The starting design is a 79-residue helical minibinder that lays its first and third helices against a glutamate-rich helix of its target, archease from Archaea.

Target sequence: MDYEFLDITSDVMFRAYGANEAELFINAGRAMFSVICEIESVKPEKTVEITVSAEGVEELLFEWLSRLLTESEIEEIFFSEFLVDEIREKDGQHTLKGRALGEDASVEKGGTLVKGVTYYSFKIEEKEDMLVATVTLDI

Starting binder: MSEEERRRRRERDKEIAKEVMASYSKKLAEVPKDKSEEEVADILAEILNNYLDRYPEVEPTEPLWDFLFKYLKRRLLPR

Co-folded model of the target and the binder:
């Protein structure tokens, strides 16, 4: 008899909830950054403005989360507060304008490195009067 | 080259890097996370060439390449 150890992917999956798309997107951003950093200790002092567009709401959420990650990495900021100022639909195109607020990244407030947002099991479902997003982060 | 000019170039490179990452975010999410550094460099070269074909006014600088390479390695190398 032989045995073999298999590599197990240690990804993070979360569900975020909202009564509407804006609340859902805000809570999804909070979920992702609760993995990335000690979000309760991150002060919302610096503002980054964000605009993303996509052809569907699920794709828009993906672009929102991916842009938050890119901005955080490049500007070296941890975010703790998220605002969605507007989601507009025109001719099948959804555009989100929002903001992320945080502070300069630091080792002491760091959490888990998130390599990316994935499409694995990525979905938005409507259950009664709530929207539910399932998201998997590659760590 | 003045310190002020170096700062402006750094900020421009950051903005270009953000736009490149945004333009290819979905495609990058589909790439397996099993690449070597050489393979990441090949992927970056393809992505940057495609971006520059669309935006020929963008200057492909070594700092821009290094910036993108750092972030693509994080996304595409194992673990």
């Amino acid at each position: 008899m032989d045995y073999e150890f298999l590599d197990i992917t240690s990804d993070v999956m979360f569900r975020a909830y909202g009564a509407n798309e804006a609340e859902l997107f805000i809570n999804a951003g909070r979920a992702m950054f609760s993995v990335i950093c000690e979000i309760e200790s991150v002060k919302p002092e610096k503002t980054v403005e964000i605009t993303v567009s996509a052809e569907g709401v699920e794709e828009l959420l993906f672009e929102w989360l991916s842009r938050l990650l890119t901005e955080s990495e490049i500007e070296e900021i941890f975010f703790s507060e998220f605002l969605v100022d507007e989601i507009r639909e025109k001719d099948g195109q959804h555009t989100l304008k929002g903001r992320a607020l945080g502070e300069d990244a630091s080792v002491e407030k760091g959490g888990t490195l998130v390599k990316g947002v994935t499409y694995y099991s990525f979905k938005i479902e409507e259950k009664e009067d709530m929207l539910v997003a399932t998201v998997t982060l590659d760590i | 080259m003045s310190e002020e000019e170096r700062r402006r170039r750094r900020e421009r490179d950051k903005e270009i890097a953000k736009e490149v990452m945004a333009s290819y975010s979905k495609k990058l999410a589909e790439v397996p996370k099993d690449k070597s550094e050489e393979e990441v460099a090949d992927i970056l070269a393809e992505i940057l060439n495609n971006y520059l074909d669309r935006y020929p006014e963008v200057e492909p600088t070594e700092p821009l390449w290094d910036f993108l390479f750092k972030y693509l390695k994080r996304r595409l190398l194992p673990r």

All structures and binding effects here are computed, and experiments would be needed to confirm them.

On binder helix 1, K14 and K18 form salt bridges with target glutamates, while M21, S25, K26 and A29 continue along the surface. On binder helix 3, F67, Y71, R74 and R75 gather around target E73 and I74. Every mutation is made in the binder, and each design is compared with the parent sequence, the best one so far.

What does A22→R do, at a helix 1 position that only grazes target E63 and R67? It gives a predicted loss. The binder cannot be placed reliably, so any reason is tentative, but arginine may be too long for the space alanine occupies.

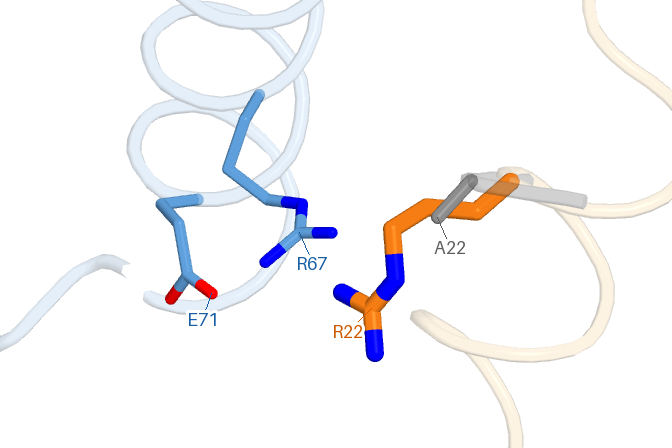
A22→R is shown near target R67 and E71, with the old side chain gray, the new one orange and target residues blue. Here and below, any dashes link polar atoms that lie close in one sampled model; the discussion ignores those that don't recur across predictions.

How does K26→D/A29→S/K33→R fare, given that the original residues rest on target Y119, F62 and D138, respectively? It comes out far behind in the prediction, with no dependable binding arrangement. Aspartate may be repelled by nearby target glutamates, and serine may suit the aromatic ring less than alanine does, but the three effects cannot be separated.

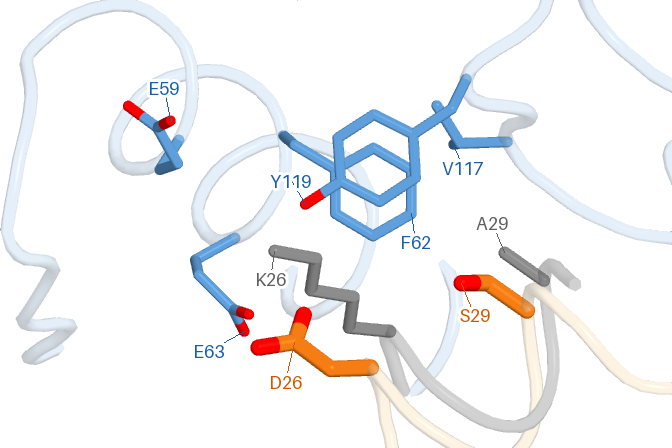
K26→D and A29→S are shown with target E59, F62, E63, V117 and Y119.

Does Y55→H matter, in a loop with no lasting contact with the target? It brings a predicted gain and enters the parent sequence. Histidine makes no lasting contact either, so the interface does not explain the result.

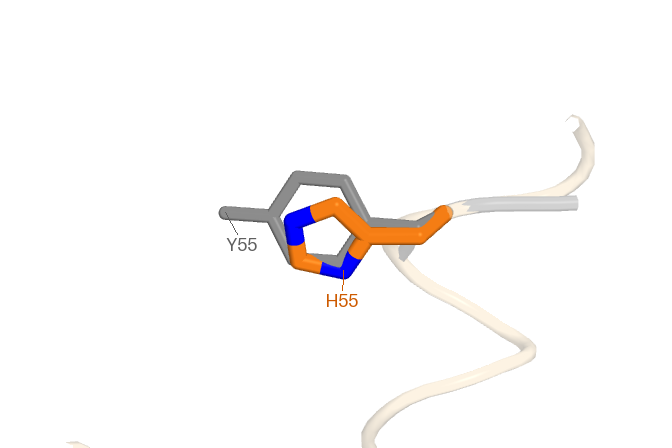
Y55→H is shown with no target residue close enough to draw.

What follows from K33→Y, which replaces a loop lysine salt-bridged to target D138? The design comes out behind in the prediction. Tyrosine lies against target K115 and D138 but cannot pair charges, suggesting that the salt bridge is worth more here than a ring's packing.

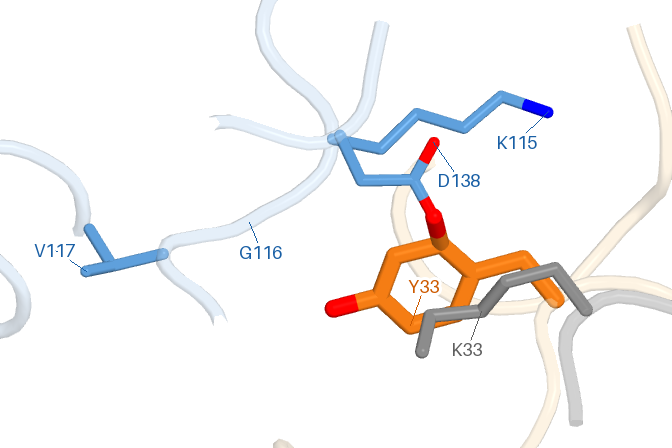
K33→Y is shown beside target K115, G116, V117 and D138.

What about K26→R alone, where the helix 1 lysine leans on target Y119? The prediction is essentially unchanged, and the parent sequence keeps lysine. Arginine retains the packing and adds a hydrogen bond to that tyrosine, apparently for little net benefit.

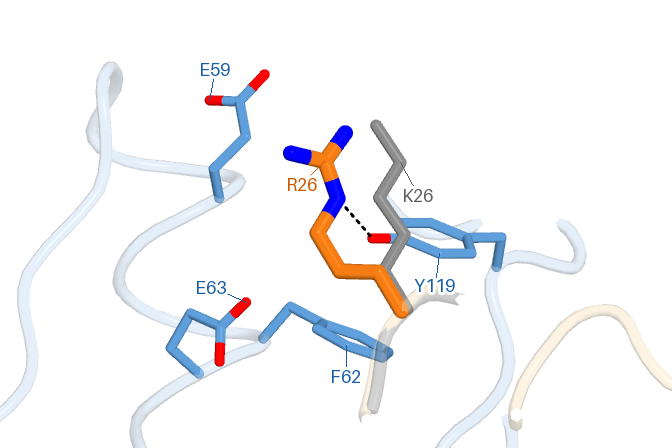
K26→R is shown among target E59, F62, E63 and Y119.

How does helix 1 respond to S25→P, at a serine hydrogen-bonded to target E63? The result is a predicted loss, and the binder's placement becomes uncertain. Proline lacks both the hydroxyl and the backbone NH, so it probably gives up the bond while disturbing the helix.

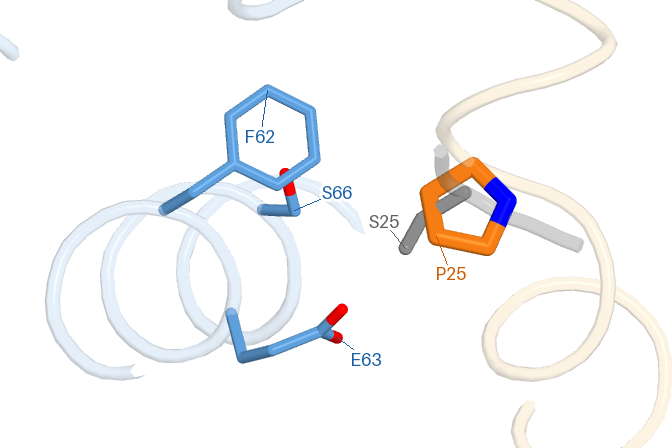
S25→P is shown facing target F62, E63 and S66.

Where does M21→T leave the design, given that this helix 1 methionine sits against target T70? It falls behind in the prediction. Threonine touches the same residue, but its short, branched side chain may cover it less well and is less inclined to form a helix.

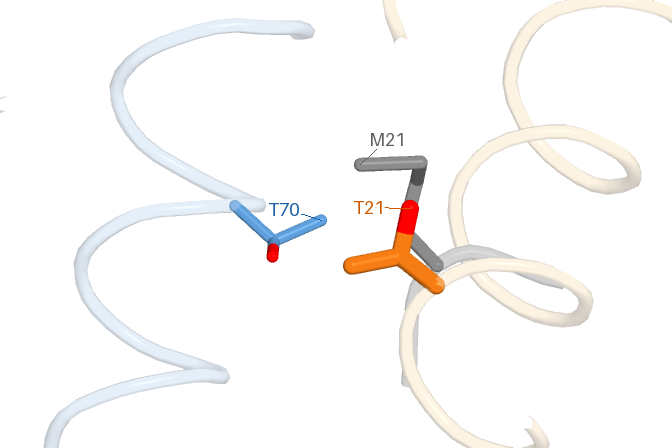
M21→T is shown next to target T70.

What happens with Y71→T, where the helix 3 tyrosine contacts target E73 and I74 and hydrogen-bonds to the E73 backbone? There is a large predicted gain, and the mutation is carried forward. Threonine touches only target E73. Elsewhere, binder E19 gains a salt bridge with target R67, while binder R75 loses its hydrogen bond to the target K115 backbone and settles against target L69. Removing the bulky ring may let the surrounding surfaces fit together better.

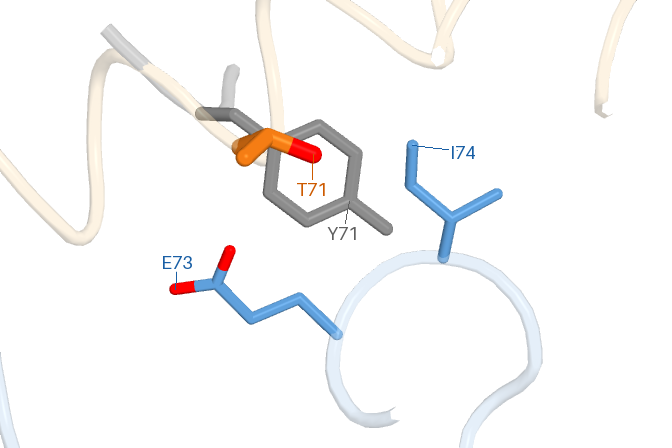
Y71→T is shown with target E73 and I74.

How does T71→K compare, placing a positive charge where threonine meets target E73? The predicted loss is large. Lysine does form a salt bridge with that glutamate, but the bridges from binder E19 to target R67 and binder K70 to target E76 disappear, as does the contact of binder R75 with target L69. A long side chain here seems to compromise the wider fit.

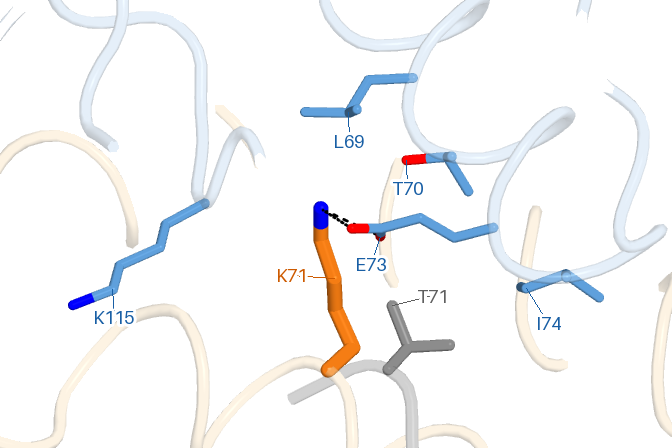
T71→K is shown amid target L69, T70, E73, I74 and K115.

What does K14→Y/K18→R/K33→R do to the interface? In the parent sequence, K14 touches target I74 and pairs with E75; K18 lies across target T70 and I74 and pairs with E71 and E75; and K33 touches target K115 and pairs with D138. The design lands far behind in the prediction, without a trustworthy model of the complex. Losing a charge or reshaping the others could be responsible, but no single mutation can be blamed.

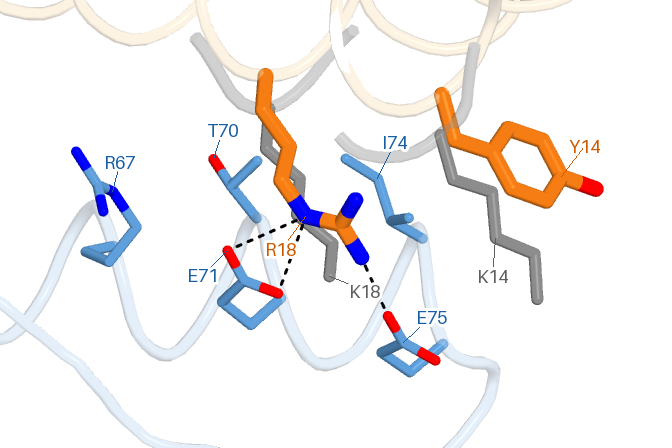
K14→Y and K18→R are shown with target R67, T70, E71, I74 and E75.

And K18→A by itself, shortening the helix 1 lysine that bridges to target E71 and E75? A predicted loss follows. Alanine only brushes target R67, T70, E71 and I74, and binder R75 leaves target L69. Lysine probably contributes both its charged tip and the packing of its hydrocarbon stem.

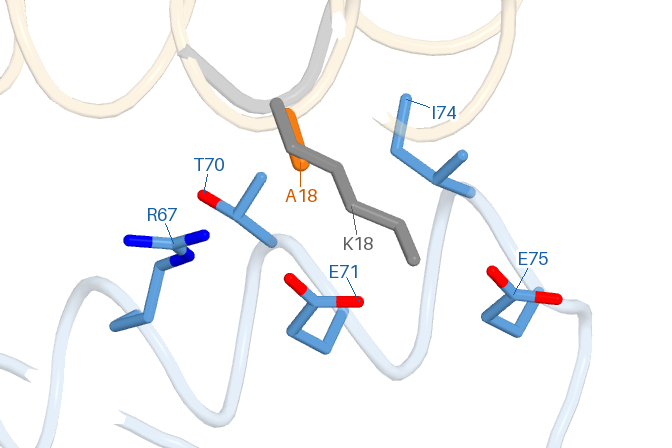
K18→A is shown opposite target R67, T70, E71, I74 and E75.

What is the effect of K70→V, at a helix 3 lysine paired with target E76? It produces a large predicted loss, and the binder's position is unresolved. Valine cannot make the salt bridge and is a poorer helix former, though how much either matters is unclear.

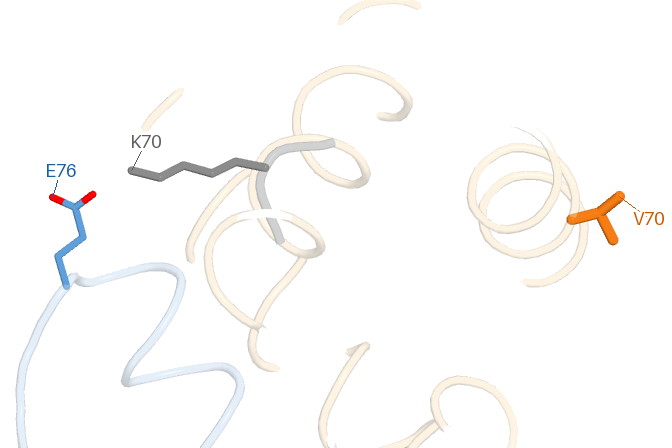
K70→V is shown near target E76, with the variant laid onto the parent sequence's pose.

How does T71→E turn out, again replacing the threonine beside target E73? The prediction puts it behind the parent sequence. Glutamate keeps the contact but brings two negative charges together, and binder R75 loses its packing against target L69 and K115. Repulsion may contribute, yet tyrosine, lysine and glutamate all trail threonine, which points to size as the shared problem.

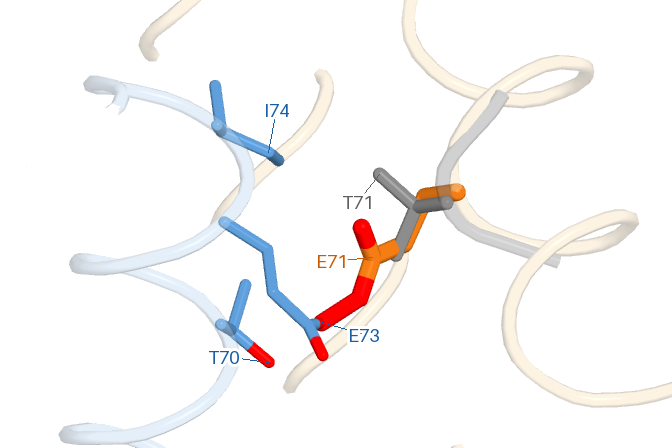
T71→E is shown alongside target T70, E73 and I74.

What comes of K26→R/P63→I/K70→E, when K26 touches target Y119, P63 in helix 3 has no persistent target partner, and K70 pairs with target E76? The design is about level in the prediction and is not kept. Binder R26 contacts target E59, F62 and Y119, with a salt bridge to E63 and a hydrogen bond to Y119. Binder I63 and E70 make no persistent contact, while binder F67 closes onto target I74. Gains and losses may cancel, but the salt bridge at position 70 is evidently dispensable in this combination, so its removal may not fully explain the valine result.

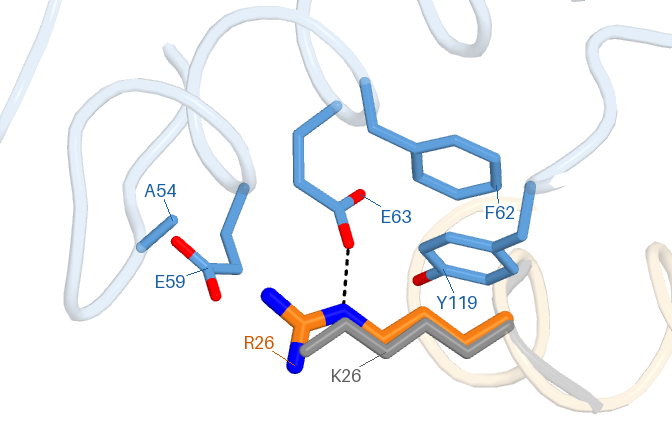
K26→R is shown with target A54, E59, F62, E63 and Y119.

What if S25→H puts a ring in place of the hydroxyl bonded to target E63? This design comes out far behind in the prediction. Histidine meets target L69 and the binder shifts. Binder K26 gains a bridge to target E63, and binder A29 and E30 reach target Y119, but the bridges from binder E19 to target R67 and binder K33 to target D138 break. Together with the proline result, this suggests a site for a small hydrogen-bond donor that leaves the helix intact.

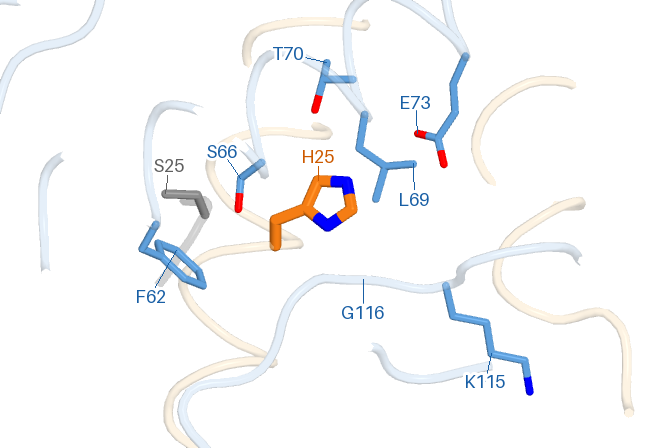
S25→H is shown with target residues including F62, S66, L69 and T70.

Does R79→V make a difference, at the binder's C-terminal residue, which skims target S10, K115 and I139? The prediction hardly moves, so arginine stays. Valine lightly touches the latter two, and binder R75 loses contact with target L69. The tail's side chain appears to contribute little.

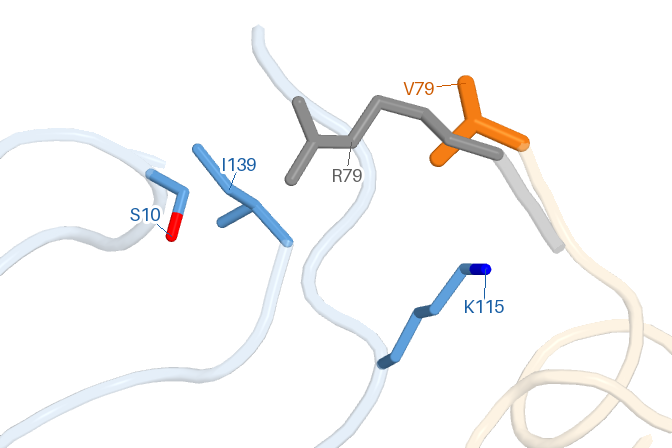
R79→V is shown near target S10, K115 and I139.

How does F67→I perform, where the helix 3 phenylalanine makes only glancing contact with target I74? It comes out ahead in the prediction and joins the parent sequence. Isoleucine nestles against target I74, although binder R74 loses contact with target L113. The branched aliphatic side chain probably matches this small hydrophobic patch better than a flat ring does.

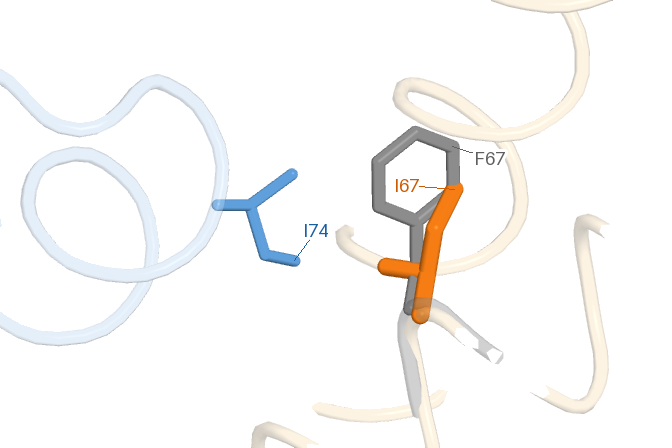
F67→I is shown beside target I74.

What does K26→R/V31→I/L76→F yield, when K26 rests on target F62 and Y119, and neither loop residue V31 nor helix 3 residue L76 steadily touches the target? It yields a predicted gain, and all three mutations are kept. Binder R26 again spans target E59, F62 and Y119, bridging to E63 and hydrogen-bonding to Y119, and binder D34 gains a salt bridge with target K115. Binder I31 and F76 have no steady target contacts and may act through the binder's own packing. Since arginine alone left an earlier parent sequence level, the credit belongs to the combination.

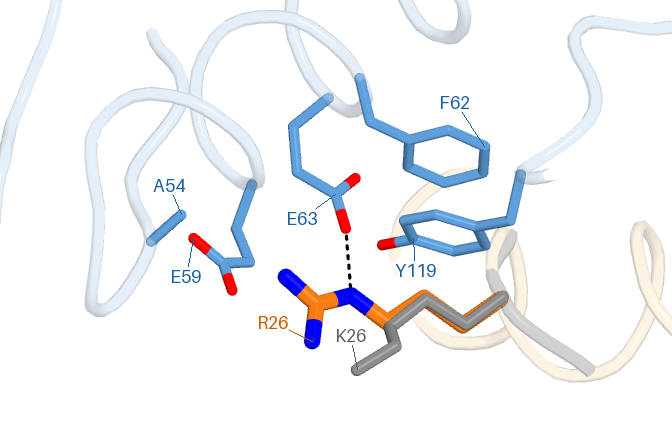
K26→R is shown surrounded by target A54, E59, F62, E63 and Y119.

The best design overall carries K26→R/V31→I/Y55→H/F67→I/Y71→T/L76→F and comes out far ahead of the starting design in the prediction, with a confidently modelled interface.

Final binder: MSEEERRRRRERDKEIAKEVMASYSRKLAEIPKDKSEEEVADILAEILNNYLDRHPEVEPTEPLWDILFKTLKRRFLPR

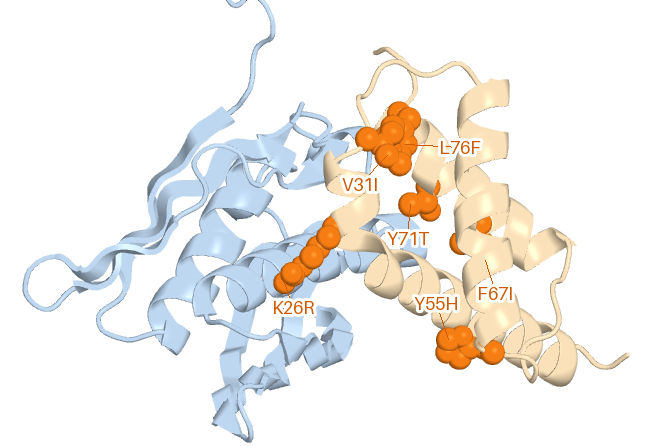
The whole final complex is shown with the target pale blue, the binder pale orange and side chains that differ from the start as orange spheres.

Against this target, the predictions favor positive side chains that reach its acidic surface: binder K14 to target E75, K18 to target E71 and E75, K33 to target D138, and R75 to target E73. Lysine is also a reasonable choice at binder position 70, opposite target E76, although one combination tolerates its replacement. Position 26 accepts lysine or arginine beside target F62 and Y119, with arginine bridging to target E63 in the best design.

Between these charges, the predictions favor a close fit: methionine at 21 against target T70, serine at 25 by target E63, isoleucine at 67 against target I74 and, most clearly, compact threonine at 71 by target E73. They also favor H55 away from the interface, and I31 and F76 in company with R26. They argue against arginine at 22, proline or histidine at 25, removing the charge at 18 or 33, and long or bulky side chains at 71, even one that offers an extra salt bridge.